# Designing a minibinder against an LRAT domain-containing protein from Polyporaceae

The target is an LRAT domain-containing protein from Polyporaceae; the sequence used may be one domain of it.

Target sequence: MPVLPVYVAQYYVGHNSRGVLPYGWHIIVHVGFDERGEPVGHAYYVTGSTAKGWMFQVRRSTAYRSGSRYRGCSRVGTMDKGDLEELERQLSRAEIVNRESSWNYQSWACGALRRLHAQGFEIDDLVWRRMGAVMRGAEDVYNMEY

Starting minibinder, 86 residues: MLEEVLREAKDDIVSYEADIRDDRGWIRVKLKSRAAADAFRDLVIRIGYREAEKYPDSVLRIGLDQRDGGKTVVVLYSRDDEDFDF

Co-folded model of the target and the binder:
Amino acid sequence: MPVLPVYVAQYYVGHNSRGVLPYGWHIIVHVGFDERGEPVGHAYYVTGSTAKGWMFQVRRSTAYRSGSRYRGCSRVGTMDKGDLEELERQLSRAEIVNRESSWNYQSWACGALRRLHAQGFEIDDLVWRRMGAVMRGAEDVYNMEY
Amino acid sequence: MLEEVLREAKDDIVSYEADIRDDRGWIRVKLKSRAAADAFRDLVIRIGYREAEKYPDSVLRIGLDQRDGGKTVVVLYSRDDEDFDF
């Protein structure tokens, strides 16, 4: 079975008077490339807000590095393609904390990575504790390309 | 896939609301227990994974309504890429 890279990709979601809002973080399983050579993956994340409530979302076969909102990604592990359904099941069970103003899609991604690791997936050890630095690094790489 | 999920889980469903069209829609389902809601979400993932083999652009969104101790599940599904995200 093929081994697939697992990334976290981040996206600009807006700004306010205090500056740029925290980027949206998606867990990505890289599954291949489209006919133009663009990377394609399955994306897993939460959508919504504290005010509206958060929902788990699956978007498969997406060009996760394209579009004006993309702000970089970083590899956080690997997985066996044969485990995709189990990975999706585990992500659907990752904790969602509604009604906490400090909890957001970044909090979800970190908890989801920790859950996957606890379930035996080959997620880089303790990466969920370093995601701030990891994703700042991913943004730095993105910015150098422009 | 939403009609199939409702059919497969019928013995665990207390009540539901739905707006199901040919290849898209949403359901809001109250299950009889937290364990039934967990099993329902697993079912949604399994059927959605199978559907994605036919419809790779499909989008699935699952929410848990915590008002009744996690017994209510909301599912949105579309076979085509629809803008459900931010």

Every structure, and every effect reported here, is computed rather than measured: each outcome rests on how a structure prediction model scores the interface, and whether any of these designs really binds is unknown.

## R61Q

The first design replaces the arginine at position 61, in the binder's strand 3, with glutamine. Predicted binding is essentially unchanged, so the starting design stays the reference.

In the reference, R61 lies against the target's T47, M55 and Q57, all on strands, and hydrogen-bonds to Q57. Q61 keeps the hydrogen bond and the contact with Q57 but gives up T47 and M55. Glutamine is shorter and uncharged, yet still polar, which probably lets it preserve the Q57 interaction. The lost contacts appear to add little here.

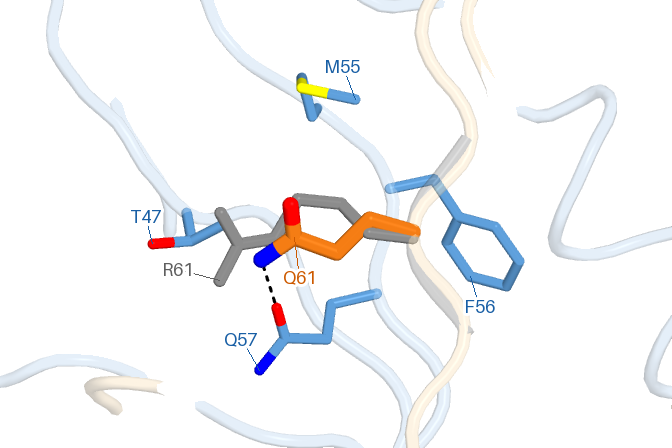
Close-up of R61Q, with the old side chain in gray, the new one in orange and the target's T47, M55, F56 and Q57 in blue. In every panel, a dashed line is a polar contact in that particular model; the discussion ignores those that don't recur across predictions.

## I45R/L60V

This design carries two substitutions: I45R in the binder's helix 2 and L60V in the loop leading into strand 3. The modelled interaction becomes far weaker, and neither change is kept.

In the reference, I45 nestles against E88, R89 and S92 on a target helix, while the backbone of L60 pairs with the backbone of the target's V58. With both changes made, the model no longer places the binder on the target with any confidence, so there are no new contacts to interpret. Arginine puts a positive charge where a greasy side chain sat, close to the target's own R89, and that may be part of the trouble. Because the two changes came together, the drop can't be assigned to either one.

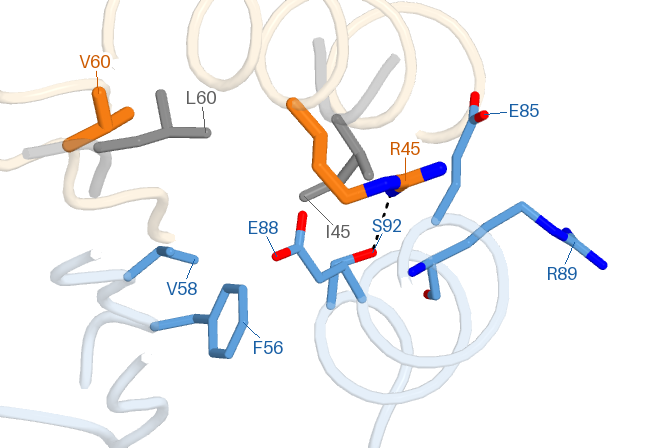
Close-up of I45R and L60V, with the target's F56, V58, E85, E88, R89 and S92.

## I45N

Here position 45 changes alone, from isoleucine to asparagine. Computed binding goes down, plainly though less drastically than in the preceding design, and the reference keeps I45.

The residue being replaced is the same one that rests against the target's E88, R89 and S92. With N45 the predicted placement is again unreliable. Asparagine is smaller and polar, so it probably can't replace the hydrophobic contact isoleucine offers. This design does isolate the position: a polar, uncharged side chain at 45 is enough to hurt the prediction.

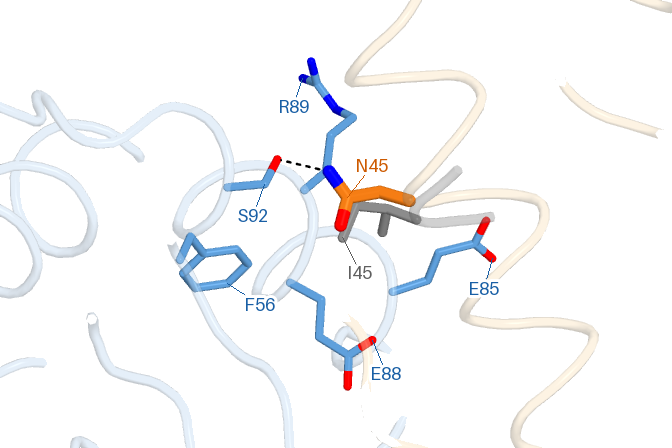
Close-up of I45N, with the target's F56, E85, E88, R89 and S92.

## D22E

The substitution D22E falls in a binder loop. It is predicted to be tolerated, with no real change in rank, and the reference stays as it was.

Neither D22 nor E22 makes a lasting contact with the target. The swap also keeps the negative charge and adds only a little length, so a flat result is what one would expect from a site away from the interface.

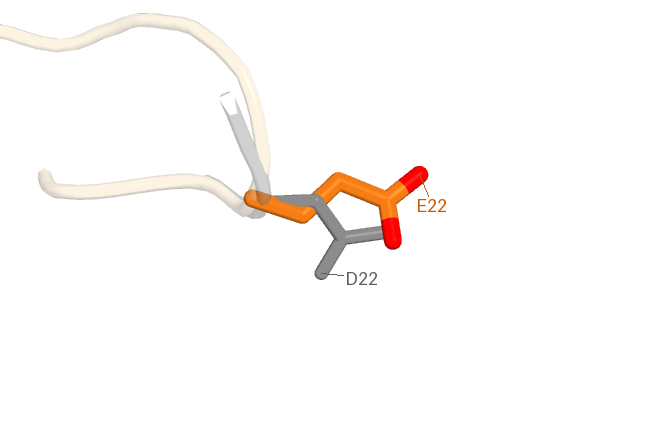
Close-up of D22E, where no target residue is close enough to be drawn.

## L76M

Next comes L76M, on the binder's strand 4. The design ranks level with the reference in the predictions, and L76 is retained.

L76 sits against the target's M55, and M76 does the same. Leucine and methionine are both hydrophobic and similar in size, which likely explains why the exchange makes so little difference.

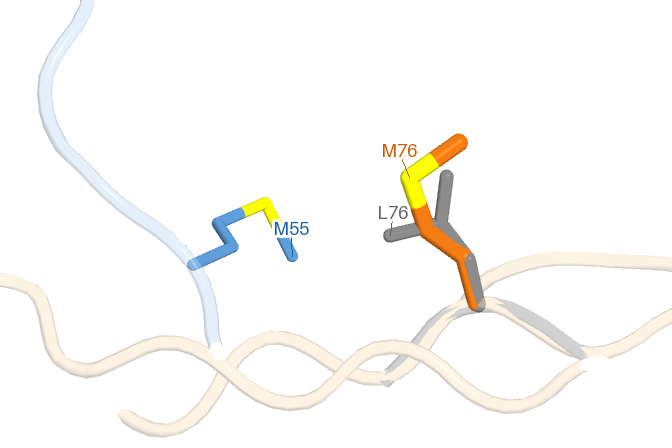
Close-up of L76M, with the target's M55.

## I62M

This design changes isoleucine 62, on strand 3, to methionine. Predicted binding is improved, and M62 is carried into the new reference.

The listed contact is identical before and after: the backbone of residue 62 pairs with the backbone of the target's F56. The contacts therefore don't explain the gain. One possibility is shape, since isoleucine branches right beside the backbone and methionine doesn't, but that remains a guess.

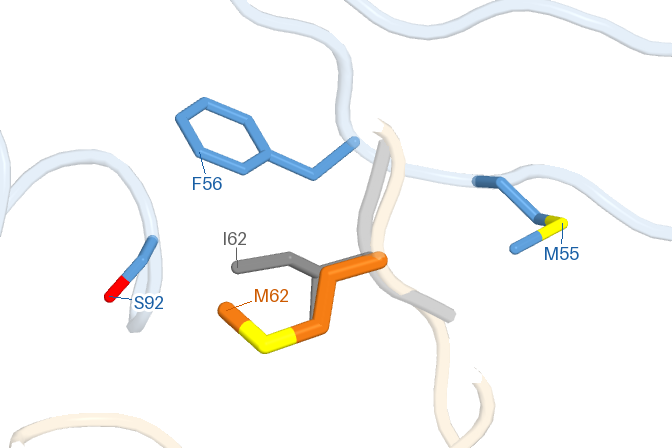
Close-up of I62M, with the target's M55, F56 and S92.

## R46K/G48S/P56L

Three substitutions arrive together: R46K and G48S in helix 2, and P56L in the loop that follows it. The combination is predicted to be advantageous, and all three join M62 in the reference.

The clearest new contact belongs to position 48. G48 only grazes the target's R60, whereas the side chain of S48 hydrogen-bonds to it. K46 keeps the positive charge of R46 and the same light touch on the target's E85. L56 skims R60 and S61 much as P56 did. Elsewhere, the binder's L60 now rests against the target's V58. The serine's hydrogen bond is a reasonable candidate for the improvement, but this design alone can't separate its effect from those of the other two changes.

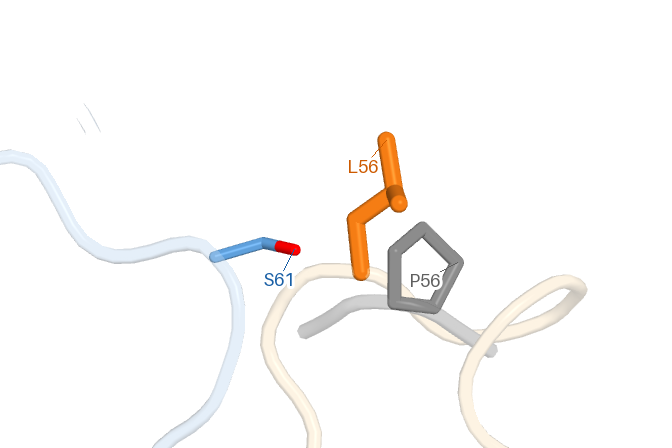
Close-up of P56L, with the target's S61.

## M62L

Position 62 is revisited with M62L. Computed binding holds steady, so methionine remains in the reference.

L62 keeps the backbone pairing with the target's F56. Both side chains are hydrophobic, and neither branches next to the backbone as isoleucine does. That fits the shape idea raised by I62M without proving it.

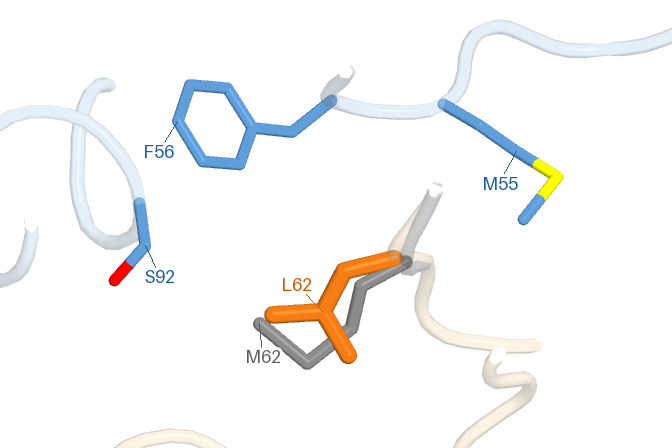
Close-up of M62L, with the target's M55, F56 and S92.

## D42E

In helix 2, D42E lengthens an acidic side chain while keeping its charge. The design ranks far lower in the predictions, and D42 stays.

In the reference, D42 lies against the target's R89 and forms salt bridges with both R89 and R93. E42 keeps the contact with R89 and the salt bridge with R93, losing only the salt bridge to R89. That seems a small loss for so large a drop, and the contacts don't fully account for it. The extra length of glutamate may fit poorly here, which would mean that the right charge isn't sufficient by itself.

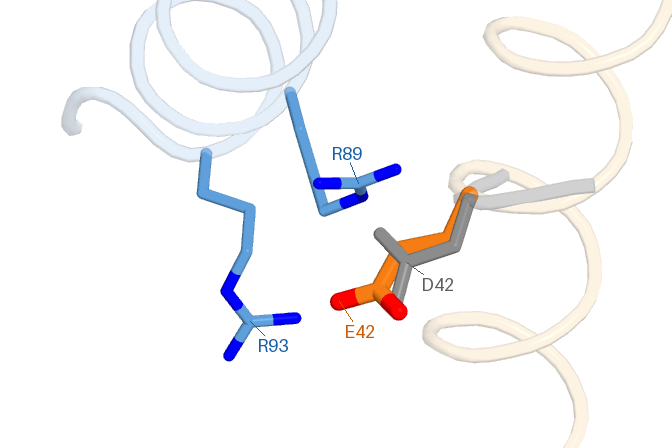
Close-up of D42E, with the target's R89 and R93.

## V74A

V74A trims a side chain on strand 4. The modelled interaction is about as strong as before, and V74 remains in the reference.

V74 sits against the target's M55; the smaller A74 only brushes it. Two changes appear further away: the binder's Q66 gains a hydrogen bond to the backbone of the target's I96, and D42 loses its salt bridge with R89. The level result suggests that the valine's contact with M55 is not critical. It also shows that the D42–R89 salt bridge can disappear without a predicted penalty, so its loss is unlikely to be the whole story behind D42E.

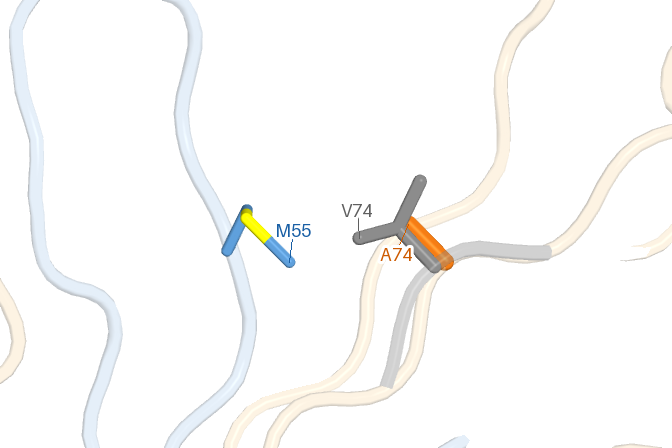
Close-up of V74A, with the target's M55.

## L56P

This design makes the substitution L56P, restoring the loop's original proline while K46, S48 and M62 stay in place. It ranks higher in the predictions, and P56 enters the reference.

L56 only skimmed the target's R60 and S61, whereas the backbone of P56 now hydrogen-bonds to S61. The salt bridge between D42 and the target's R89 is absent again, this time alongside a gain. Proline's rigidity may help hold the loop in a useful shape. The comparison also clarifies the earlier triple change: with K46 and S48 present, proline is predicted to be better than leucine at 56, so the leucine was not needed for that improvement.

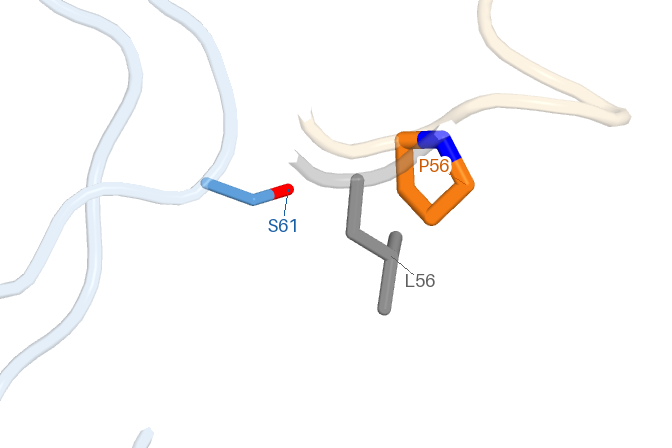
Close-up of L56P, with the target's S61.

## L64I

On strand 3, L64I exchanges two hydrophobic residues of the same size but different shape. It is predicted to be severely damaging, and L64 is kept.

L64 has no lasting contact with the target in the reference, and with I64 the model loses confidence in the binder's placement altogether. The contacts offer no explanation. An effect inside the binder is possible, but nothing here tests it.

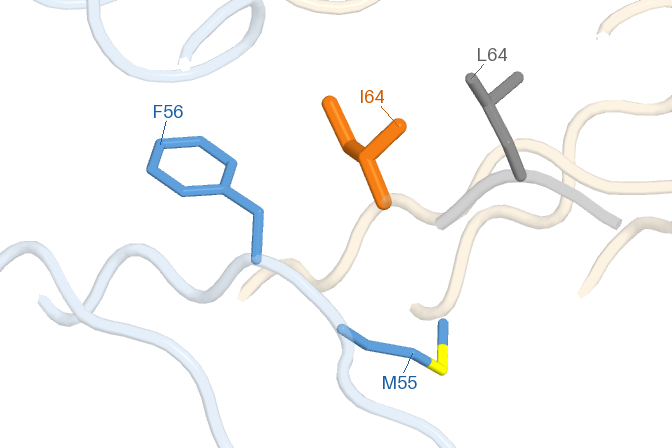
Close-up of L64I, with the variant laid onto the earlier design's pose and the target's M55 and F56 shown.

## S48Y/A52Q

Two helix 2 positions change at once, S48Y and A52Q. Computed binding falls sharply, and the reference retains S48 and A52.

Both original residues are small and both meet the target's R60: S48 through a hydrogen bond, A52 by resting against it. With tyrosine and glutamine in their place, no reliable docking is predicted. Both replacements are much larger, so crowding against this part of the target is a plausible cause. Which of the two does the harm, or whether both do, is unresolved.

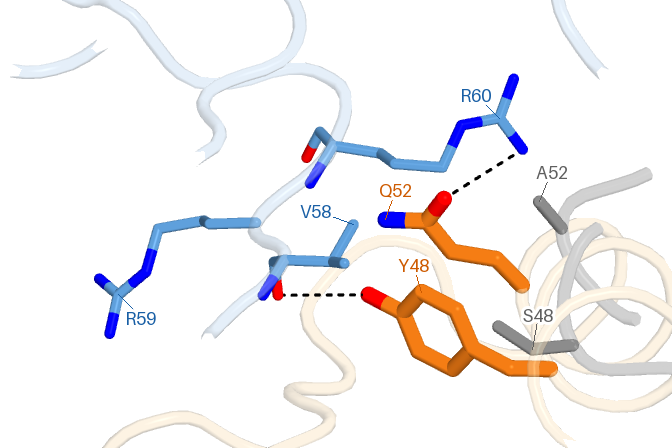
Close-up of S48Y and A52Q, with the target's V58, R59 and R60.

## I45L/L60G

Positions 45 and 60 change together again, now as I45L and L60G. Predicted binding improves, and both substitutions pass into the reference.

The binder shifts on the target, so contacts change well beyond the two sites. I45 had rested against the target's E88, R89 and S92; L45 is instead recorded with a backbone hydrogen bond to R60. L60 had paired with V58 through its backbone and lain against it, while G60 makes only slight contact with V58, R59 and R60. Binder residue Y49 now covers the target's R60, and R61 rests against Q57. On the debit side, V59 leaves Q57 and R59, R61 leaves T47, and R61 comes near the target's R59, placing two positive charges close together.

Leucine keeps position 45 hydrophobic, unlike the arginine and asparagine tried there. Glycine's small size may make room for the shift, but the gain belongs to the pair and can't be divided.

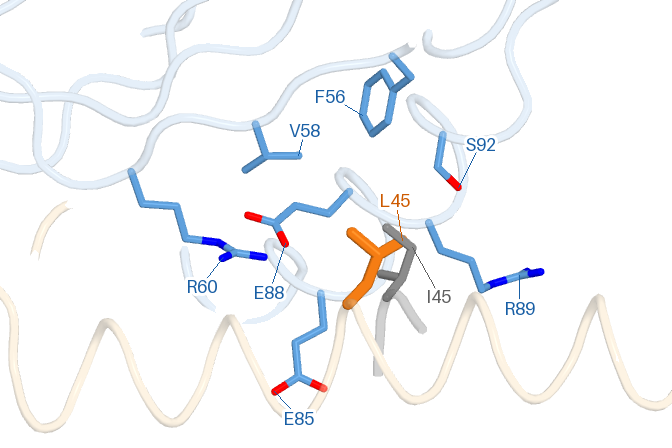
Close-up of I45L, with the target's F56, V58, R60, E85, E88, R89 and S92.

## D85F

Near the binder's C-terminus, D85F puts an aromatic ring in place of an acid. Predicted binding is unchanged, and D85 stays in the reference.

D85 has no lasting contact with the target in the reference. F85 gains several, resting against Y11, H26 and R69. An aromatic side chain can plausibly settle among such residues, yet the added contact brings no predicted benefit. More contact does not automatically mean a better design.

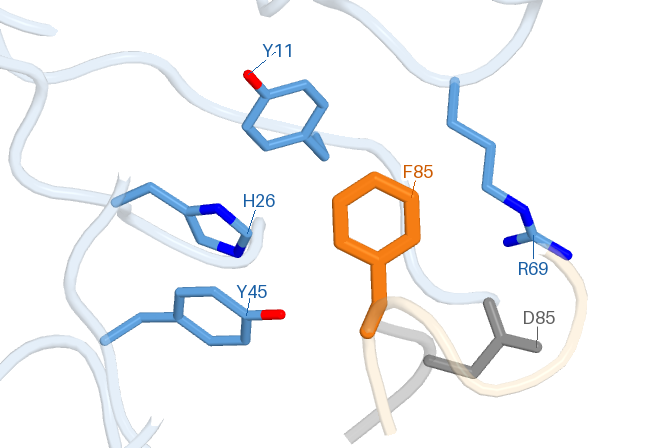
Close-up of D85F, with the old binder laid onto the new pose and the target's Y11, H26, Y45 and R69 shown.

## D81N

In the same C-terminal loop, D81N removes a negative charge. The design is predicted to perform on a par with the reference, which keeps D81.

D81 touches the target's R59 only lightly, while N81 hydrogen-bonds to it. At the same time, the backbone hydrogen bond from L45 to the target's R60 is lost. The gain and the loss may offset each other. In any case, a polar side chain without charge appears acceptable here.

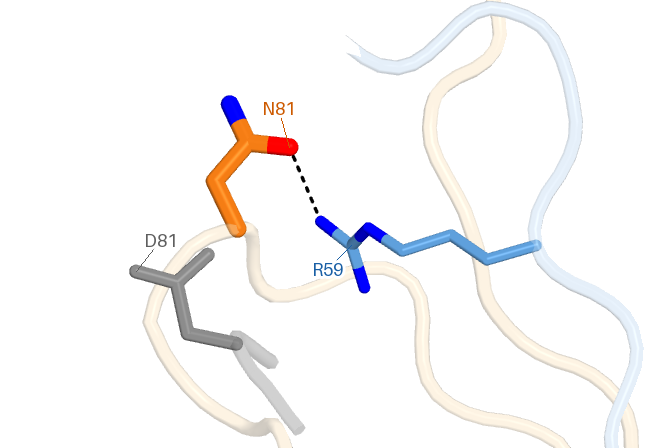
Close-up of D81N, with the target's R59.

## R41D

R41D reverses the charge of a helix 2 residue. The modelled interaction becomes far weaker, and R41 is retained.

The side chain of R41 hydrogen-bonds to the backbone of the target's S92. With D41, the model finds no dependable placement. Aspartate is much shorter and oppositely charged, so it probably can't stand in for arginine in that contact.

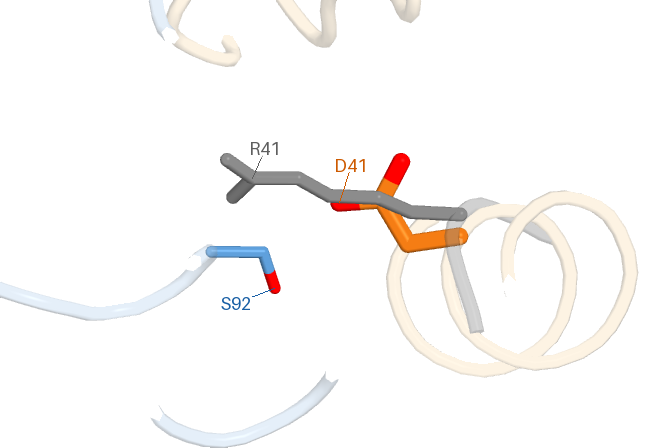
Close-up of R41D, with the variant laid onto the earlier design's pose and the target's S92 shown.

## The final design

The best design is the one reached with I45L/L60G. It differs from the start by I45L, R46K, G48S, L60G and I62M, with the original P56 restored, and its predicted binding ranks far above the starting design's.

Final sequence: MLEEVLREAKDDIVSYEADIRDDRGWIRVKLKSRAAADAFRDLVLKISYREAEKYPDSVGRMGLDQRDGGKTVVVLYSRDDEDFDF

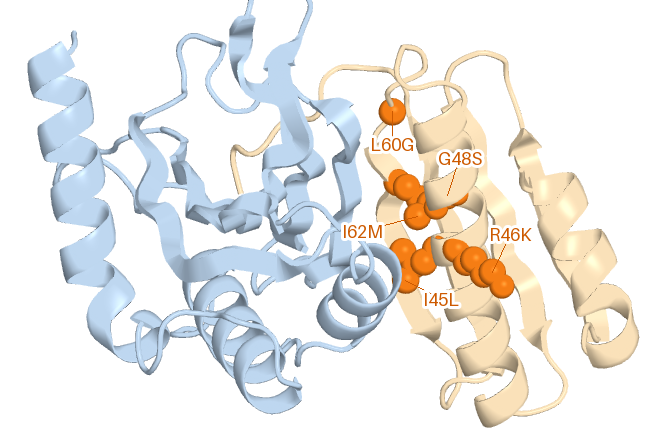
The whole final complex, with the target in pale blue, the binder in pale orange and the side chains that differ from the start as orange spheres.

## What this target wants from a binder

The predictions favor a binder that meets the target with one helix and one strand edge. On helix 2, R41 reaches the backbone of the target's S92, D42 forms a salt bridge with R93, and R50 forms one with E85. The sharp losses with R41D and D42E suggest keeping a long, positively charged side chain at 41 and specifically aspartate at 42.

Around the target's R60, the favored pattern is small residues at 48 and 52, with Y49 alongside. Serine at 48 offers a hydrogen bond, although its own contribution was never isolated. Tyrosine at 48 together with glutamine at 52 is best avoided. Position 45 favors a hydrophobic side chain: asparagine alone weakens the prediction, and arginine fails in combination. Leucine does well there, but only alongside G60.

On strand 3, the backbones of M62 and L64 pair with the target's V58 and F56. Methionine and leucine are equally acceptable at 62 and preferred to isoleucine, while L64 is best left alone. Proline is favored over leucine at 56.

Other sites are more forgiving. V74A, L76M, D81N and D85F each leave the prediction level, as did R61Q, though that was tried before the binder shifted. With R61 now close to the target's R59, a neutral side chain there would be worth testing again.

The broader lesson is to match charge, size and shape together, and not to judge a substitution by its contacts alone.